How does a small protein hold on to a surface that is partly greasy and partly polar? The site on this M20/M25/M40 family metallo-hydrolase from Bradyrhizobium combines nonpolar helix faces, a strand edge with backbone groups to pair, and loops bearing charges. A partner has to cover the nonpolar patches without stranding the polar groups beside them.

Target sequence: MSSNPFDAAAILDGIRRWVEIESPTERPDQVNKLADLVASGYRELPATVERVAGRDGCGDHLAVRSSWGQEAPGILVLSHLDTVHPMGFIERLPFKIDGDVAFGPGIYDMKGGAYLAYHAFRQICADSARPPLGITQLYVSDEEIGSPTSRALIEAEGRKAKYVLVTEPAR

Starting 79-residue minibinder: MTDFDDDDDDEPLIEIFRKNGKIVLRFEAKDGIFVEIYVPLDPPDSADVERVLDGFIAAFKAIFPDPEEVIRDDDDDDQ

Every structure and binding outcome here is a computer prediction, and none is measured. All swaps are in the binder, and each step is compared with the working design, the best so far.

## Step 1: positions 34, 45 and 56

Phe34Asn, Asp45Glu and Phe56Leu are predicted to bind far more weakly, with no reliable placement on the target. Phe34 starts against target Ile107, Tyr108, Gly112 and Leu116, and Phe56 against Leu116, Ala117, Ala120 and Thr167. Losing both rings probably strips away nonpolar cover, while the longer Glu45 may disturb a salt bridge to target Lys162.

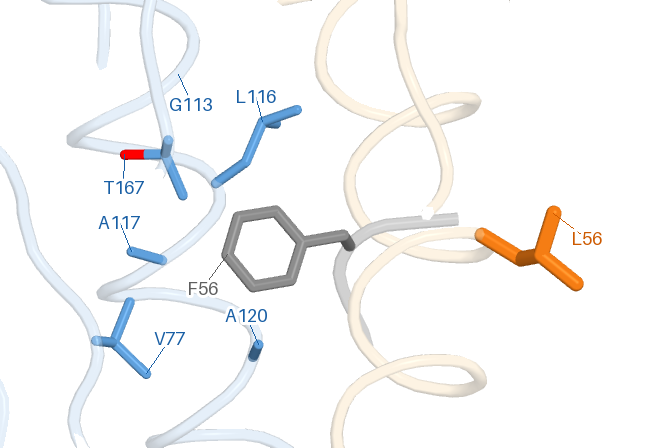
Phe56Leu overlaid on the earlier pose near target Leu116, Ala120 and Thr167, with the old side chain gray, the new one orange and target residues blue. Here and below, any dashes link polar atoms that lie close in one sampled model; a bond that most other predictions lack is treated as absent in the text.

## Step 2: positions 11, 39 and 59

The calculation strongly disfavors Glu11Asp, Val39Gly and Ala59Phe, and settles on no clear complex. Glu11 and Val39 only graze target Asp100 and Leu165, respectively, but glycine could loosen the binder's third strand. Ala59 sits against target Leu116 and His119, where a ring may not fit.

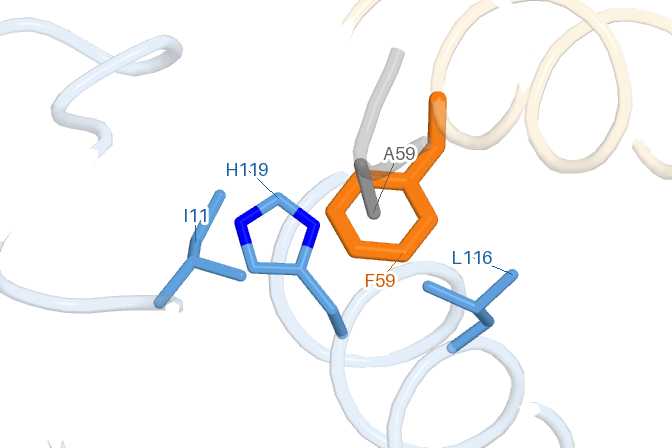
Ala59Phe overlaid on the earlier pose, with target Ile11, Leu116 and His119.

## Step 3: positions 12, 38 and 45

With Pro12Glu, Tyr38Arg and Asp45Ser, predicted binding is much weaker and the pose uncertain. Glu12 puts an acid where proline meets target Asp100, and Ser45 cannot keep the salt bridge to target Lys162. Tyr38 pairs its backbone with target Val166 and rests on Glu168; any attraction between arginine and that acid does not rescue the set.

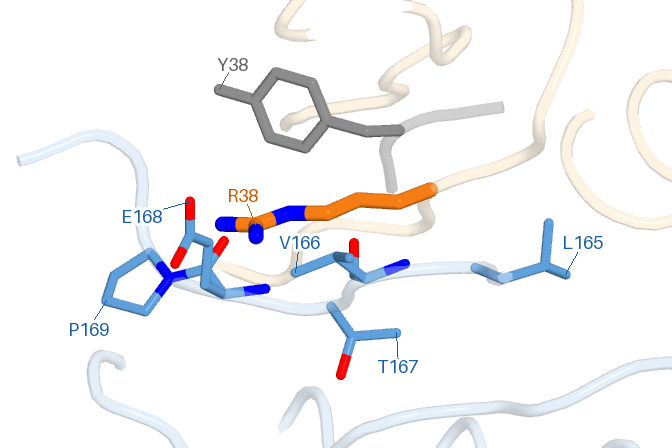
Tyr38Arg overlaid on the earlier pose, with target Val166 and Glu168.

## Step 4: positions 31, 52 and 62

Asp31Gln, Val52Thr and Ala62Gly are heavily disfavored by the calculation, leaving no dependable structure of the complex. Threonine brings a hydroxyl to Val52's greasy seat against target Ile124 and Leu165, a plausible cost. The other swaps alter Asp31's hydrogen bond to target Tyr108 and remove the methyl touching target Ala8.

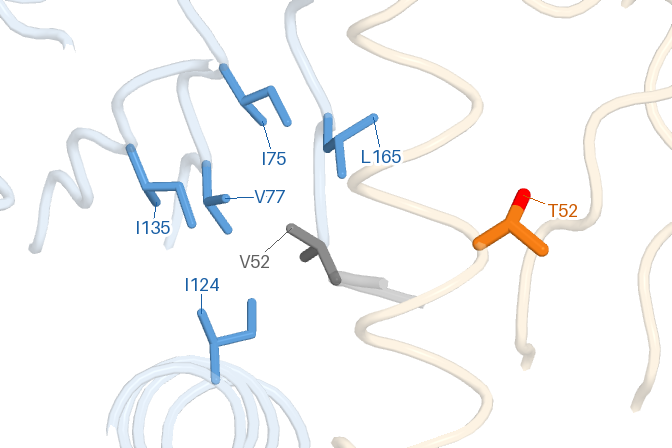
Val52Thr overlaid on the earlier pose, with target Ile124 and Leu165.

## Step 5: positions 38, 48 and 60

The variant with Tyr38Phe, Asp48Glu and Phe60Pro is predicted to bind far more weakly and cannot be placed with confidence. Proline removes a ring from target Leu116 and probably distorts the binder's second helix. Glu48 also lengthens the acid that bonds to the backbone of target Leu133, so the loss says little about Tyr38's hydroxyl.

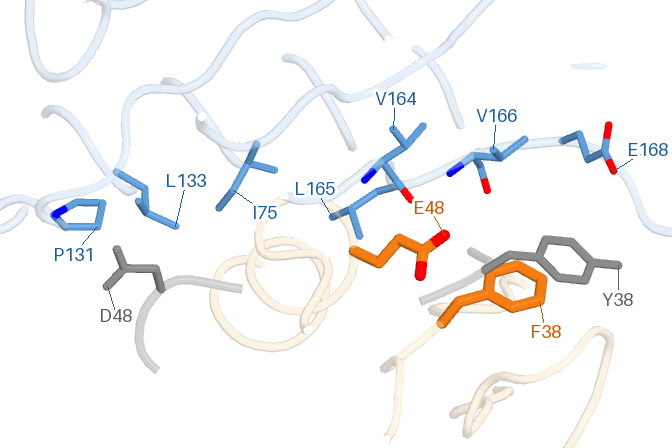
Tyr38Phe and Asp48Glu overlaid on the earlier pose, with target Leu133, Val166 and Glu168.

## Step 6: positions 29, 32 and 36

The variant with Ala29Leu, Gly32Arg and Glu36Gln is predicted to bind more tightly and becomes the working design. Leu29 keeps alanine's contact with target Tyr108 and also reaches Asp100, while Arg32 lies against Tyr108, which glycine only brushed. Gln36 keeps the backbone hydrogen bond to target Glu168 while removing a neighboring negative charge, and binder Tyr38 gains a hydrogen bond to that glutamate.

Fuller packing and less repulsion may outweigh the losses, which include binder Lys30's backbone bond to target Asp100. No single swap can be credited.

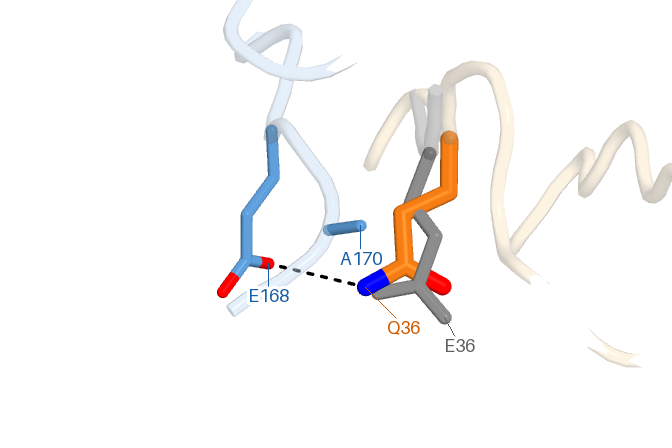
Glu36Gln with target Glu168 and Ala170.

## Step 7: positions 33, 52 and 63

Ile33Val, Val52Ile and Ile63Ala sharply weaken predicted binding, and no trustworthy pose emerges. The swaps trim side chains touching target Ala170 (position 33) and Ile11 and Leu12 (position 63), while adding a carbon against Ile124 and Leu165. Position 52 may be sensitive to shape as well as polarity.

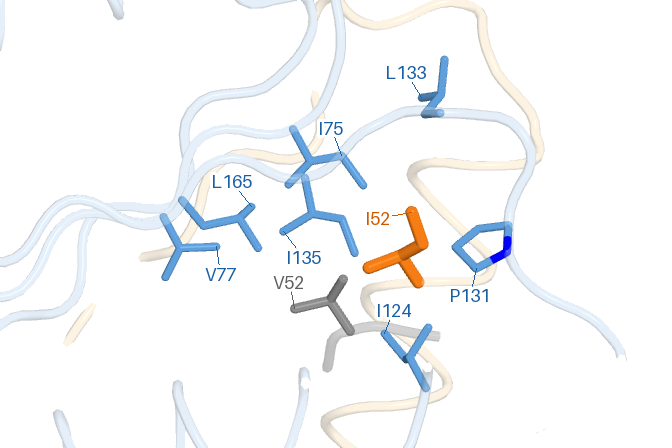
Val52Ile overlaid on the earlier pose, with target Ile124, Ile135 and Leu165.

## Step 8: positions 40, 42 and 63

Pro40Ser, Asp42Pro and Ile63Ala are disfavored by the calculation. Ser40 gains a backbone hydrogen bond to target Val164, and Pro42 meets target Tyr163 as binder Pro43 leaves it. Ala63 keeps target Leu12 but loses Ile11. With gains alongside losses, the contacts do not clearly explain the result.

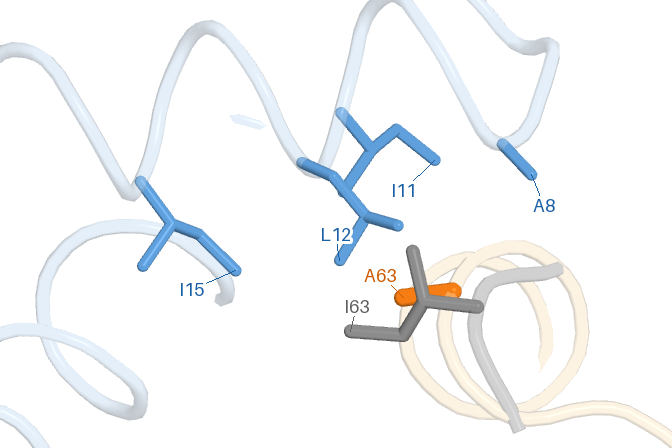
Ile63Ala with target Ile11 and Leu12.

## Step 9: positions 33, 43 and 63

Predicted binding is far weaker with Ile33Trp, Pro43Val and Ile63Phe, and the binder's position is unresolved. Large rings replace isoleucines beside target Ala170 and beside Ile11 and Leu12, possibly crowding both spots. Val43 also gives up the rigid proline resting on target Tyr163.

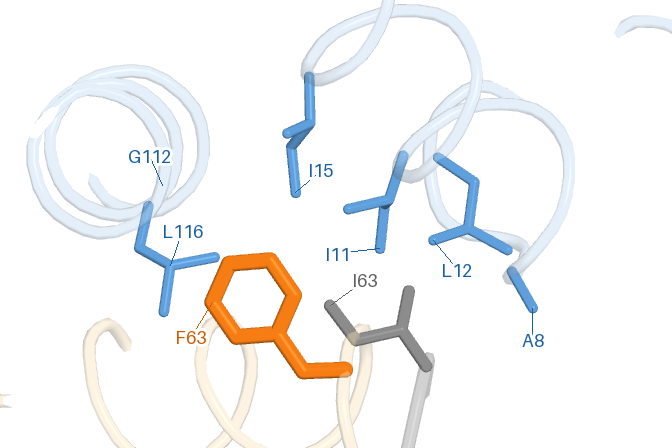
Ile63Phe overlaid on the earlier pose, with target Ile11, Leu12 and Ile15.

## Step 10: positions 29, 32 and 56

The calculation strongly disfavors Leu29Asn, Arg32Gly and Phe56Met, finding no convincing pose. The first two remove the leucine and arginine that cover target Tyr108. Methionine stays nonpolar but, like leucine in step 1, may not match the flat ring's fit against target Leu116, Ala117 and Ala120.

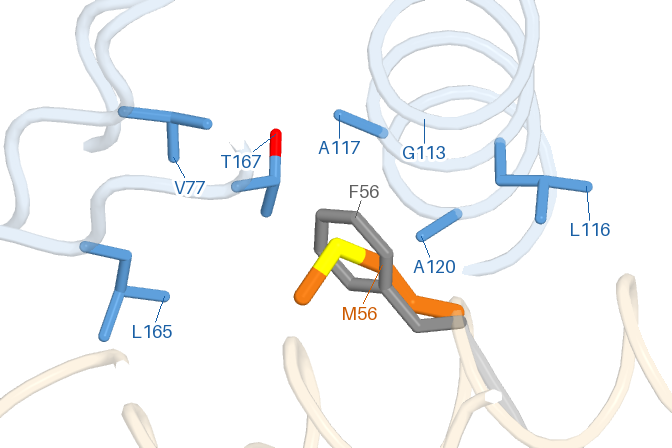
Phe56Met with target Leu116, Ala117, Ala120 and Thr167.

## Step 11: positions 45, 59 and 63

Asp45Val, Ala59Gly and Ile63Ala are favored by the calculation, and all three enter the working design. By now Asp45 has no stable target contact, so there is no salt bridge to lose. Val45 just reaches target Tyr163, while binder Pro43 gains contact with target Lys162 and Pro44 a backbone hydrogen bond to Tyr163.

Gly59 skims target Ile11, Leu116 and His119, where alanine rested on His119, and Ala63 keeps only Leu12. Smaller side chains may let the helix settle better, but Ile63Ala also appears in two disfavored sets, so its own effect is unclear.

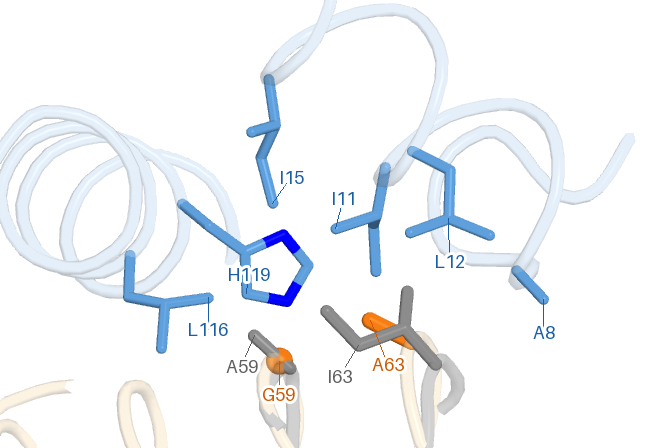
Ile63Ala and Ala59Gly with target Ile11, Leu12, Leu116 and His119.

## Step 12: positions 36, 51 and 64

With Gln36Phe, Arg51Met and Phe64Trp, the binder is predicted to bind much more weakly and has no secure placement. Methionine can form neither Arg51's salt bridge to target Asp127 nor its hydrogen bond to the Ala129 backbone. The other swaps put a nonpolar ring beside target Glu168 and a larger ring at Ile97.

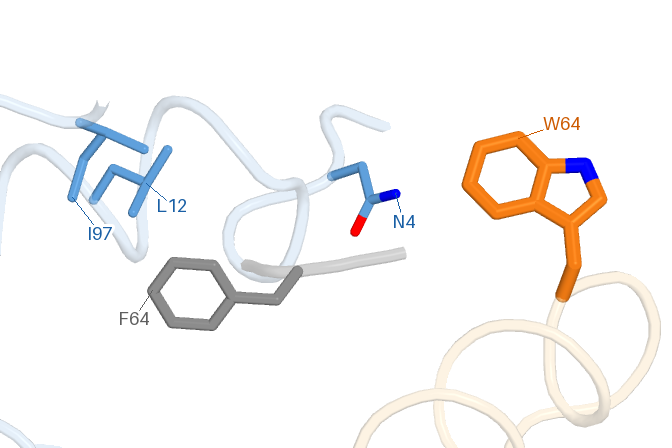
Phe64Trp overlaid on the earlier pose, with target Leu12 and Ile97.

## Step 13: positions 30, 37 and 38

Lys30Tyr, Ile37Val and Tyr38Lys are heavily disfavored by the calculation. Tyr30 loses lysine's contact with target Val101, while Val37 still meets target Thr167. Lys38 keeps the backbone bond to target Val166 but loses both packing and hydrogen bonding with Glu168, and forms no salt bridge in return. As in step 3, an opposite charge seems a poor substitute for tyrosine.

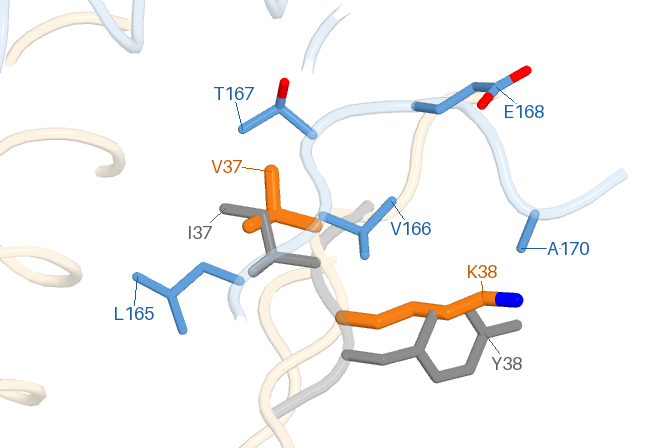
Tyr38Lys and Ile37Val with target Val166, Thr167 and Glu168.

## Step 14: positions 29, 39 and 44

Leu29Asn, Val39Leu and Pro44Arg give far weaker predicted binding. Asn29 trades leucine's packing for hydrogen bonds to target Tyr108 and the backbones of Asp100 and Ala102. Meanwhile Leu39 scarcely reaches target Leu165, Arg44 loses the backbone bond to Tyr163, and binder Pro43 and Val49 shed contacts in the same area. The new bonds apparently cannot offset this loosening.

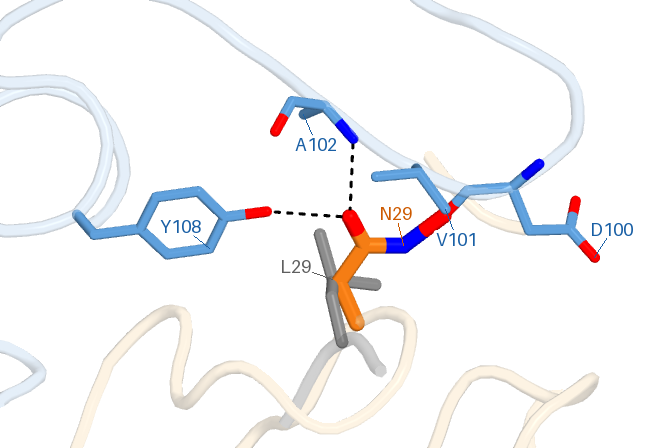
Leu29Asn with target Asp100, Ala102 and Tyr108.

## Step 15: positions 11, 46 and 48

The variant with Glu11Arg, Ser46Ala and Asp48Tyr is predicted to bind far more weakly. Arg11 gains a backbone hydrogen bond with target Asp100, and Ala46 loses serine's faint contacts. Tyr48 spreads over target Pro132, Leu133 and Tyr163, but gives up Pro131 and the hydrogen bond to the Leu133 backbone. That short polar link may matter more than broader packing.

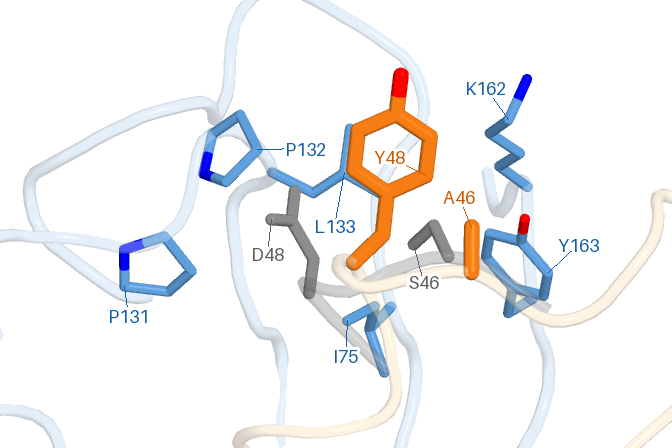
Asp48Tyr and Ser46Ala with target Pro131, Pro132, Leu133 and Tyr163.

## Step 16: positions 36, 37 and 54

The calculation strongly disfavors Gln36Phe, Ile37Val and Asp54Met, yielding no reliable complex. Asp54 only grazes target Gln123. The other two swaps alter the paired strand at target Glu168 and Thr167, and each appears in an earlier disfavored set. They are plausible causes, though neither is tested alone.

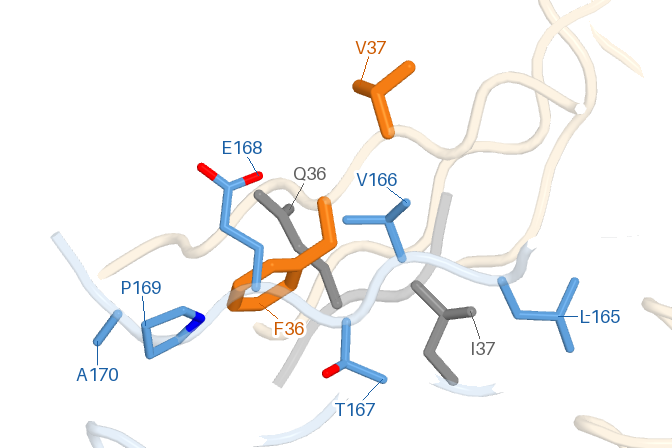
Gln36Phe and Ile37Val overlaid on the earlier pose, with target Thr167 and Glu168.

## Step 17: positions 11, 51 and 64

Glu11Lys, Arg51Glu and Phe64Asp leave predicted binding much weaker and the pose in doubt. Glu11 hardly meets the target, but Glu51 turns the salt bridge with target Asp127 into likely repulsion. Asp64 also puts a charge where a ring covered target Ile97.

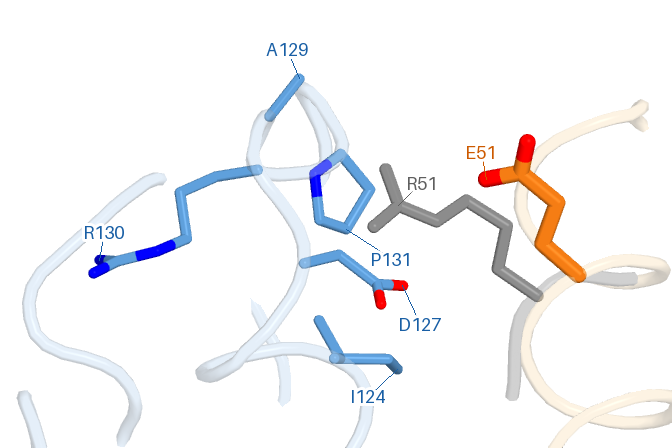
Arg51Glu overlaid on the earlier pose, with target Asp127 and Ala129.

## The resulting design

The best design comes from step 11 and carries Ala29Leu, Gly32Arg, Glu36Gln, Asp45Val, Ala59Gly and Ile63Ala. The calculation favors it strongly over the start and models its interface with confidence.

Final sequence: MTDFDDDDDDEPLIEIFRKNGKIVLRFELKDRIFVQIYVPLDPPVSADVERVLDGFIAGFKAAFPDPEEVIRDDDDDDQ

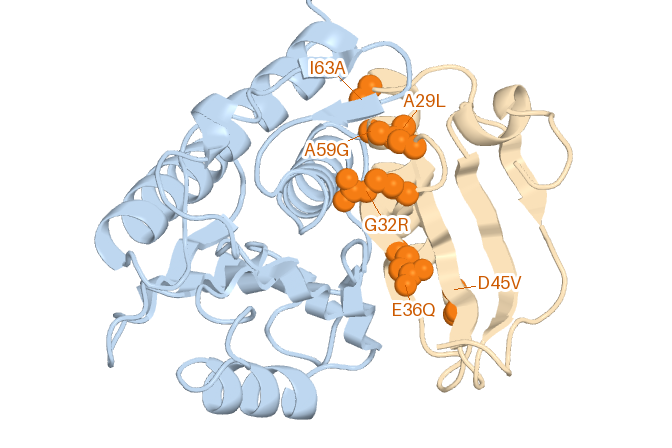
The whole final complex, with the target pale blue, the binder pale orange and side chains that differ from the start as orange spheres.

## What this target wants

Since swaps always come in groups, preferences at single positions are inferences. The predictions favor a binder strand that pairs with target Val166 and Glu168, with neutral, polar Gln36 and Tyr38 beside the acid. They favor a nonpolar core of Phe34, Phe56 and Phe60 around target Leu116, compact Val49 and Val52 at Leu165, and Phe64 at Ile97, with small side chains at binder positions 59 and 63.

At the rim, the favored design covers target Tyr108 with Leu29 and Arg32 and holds Pro43 and Pro44 against Tyr163. Binder Arg51 supplies a positive partner for target Asp127, and the short Asp48 bonds to the Leu133 backbone.

The predictions disfavor sets that put polar groups into the core, add rings at positions 36, 59 or 63, place proline mid-helix, or replace Tyr38, Asp48 or Arg51. Extra hydrogen bonds in one place do not appear to repay lost fit in another.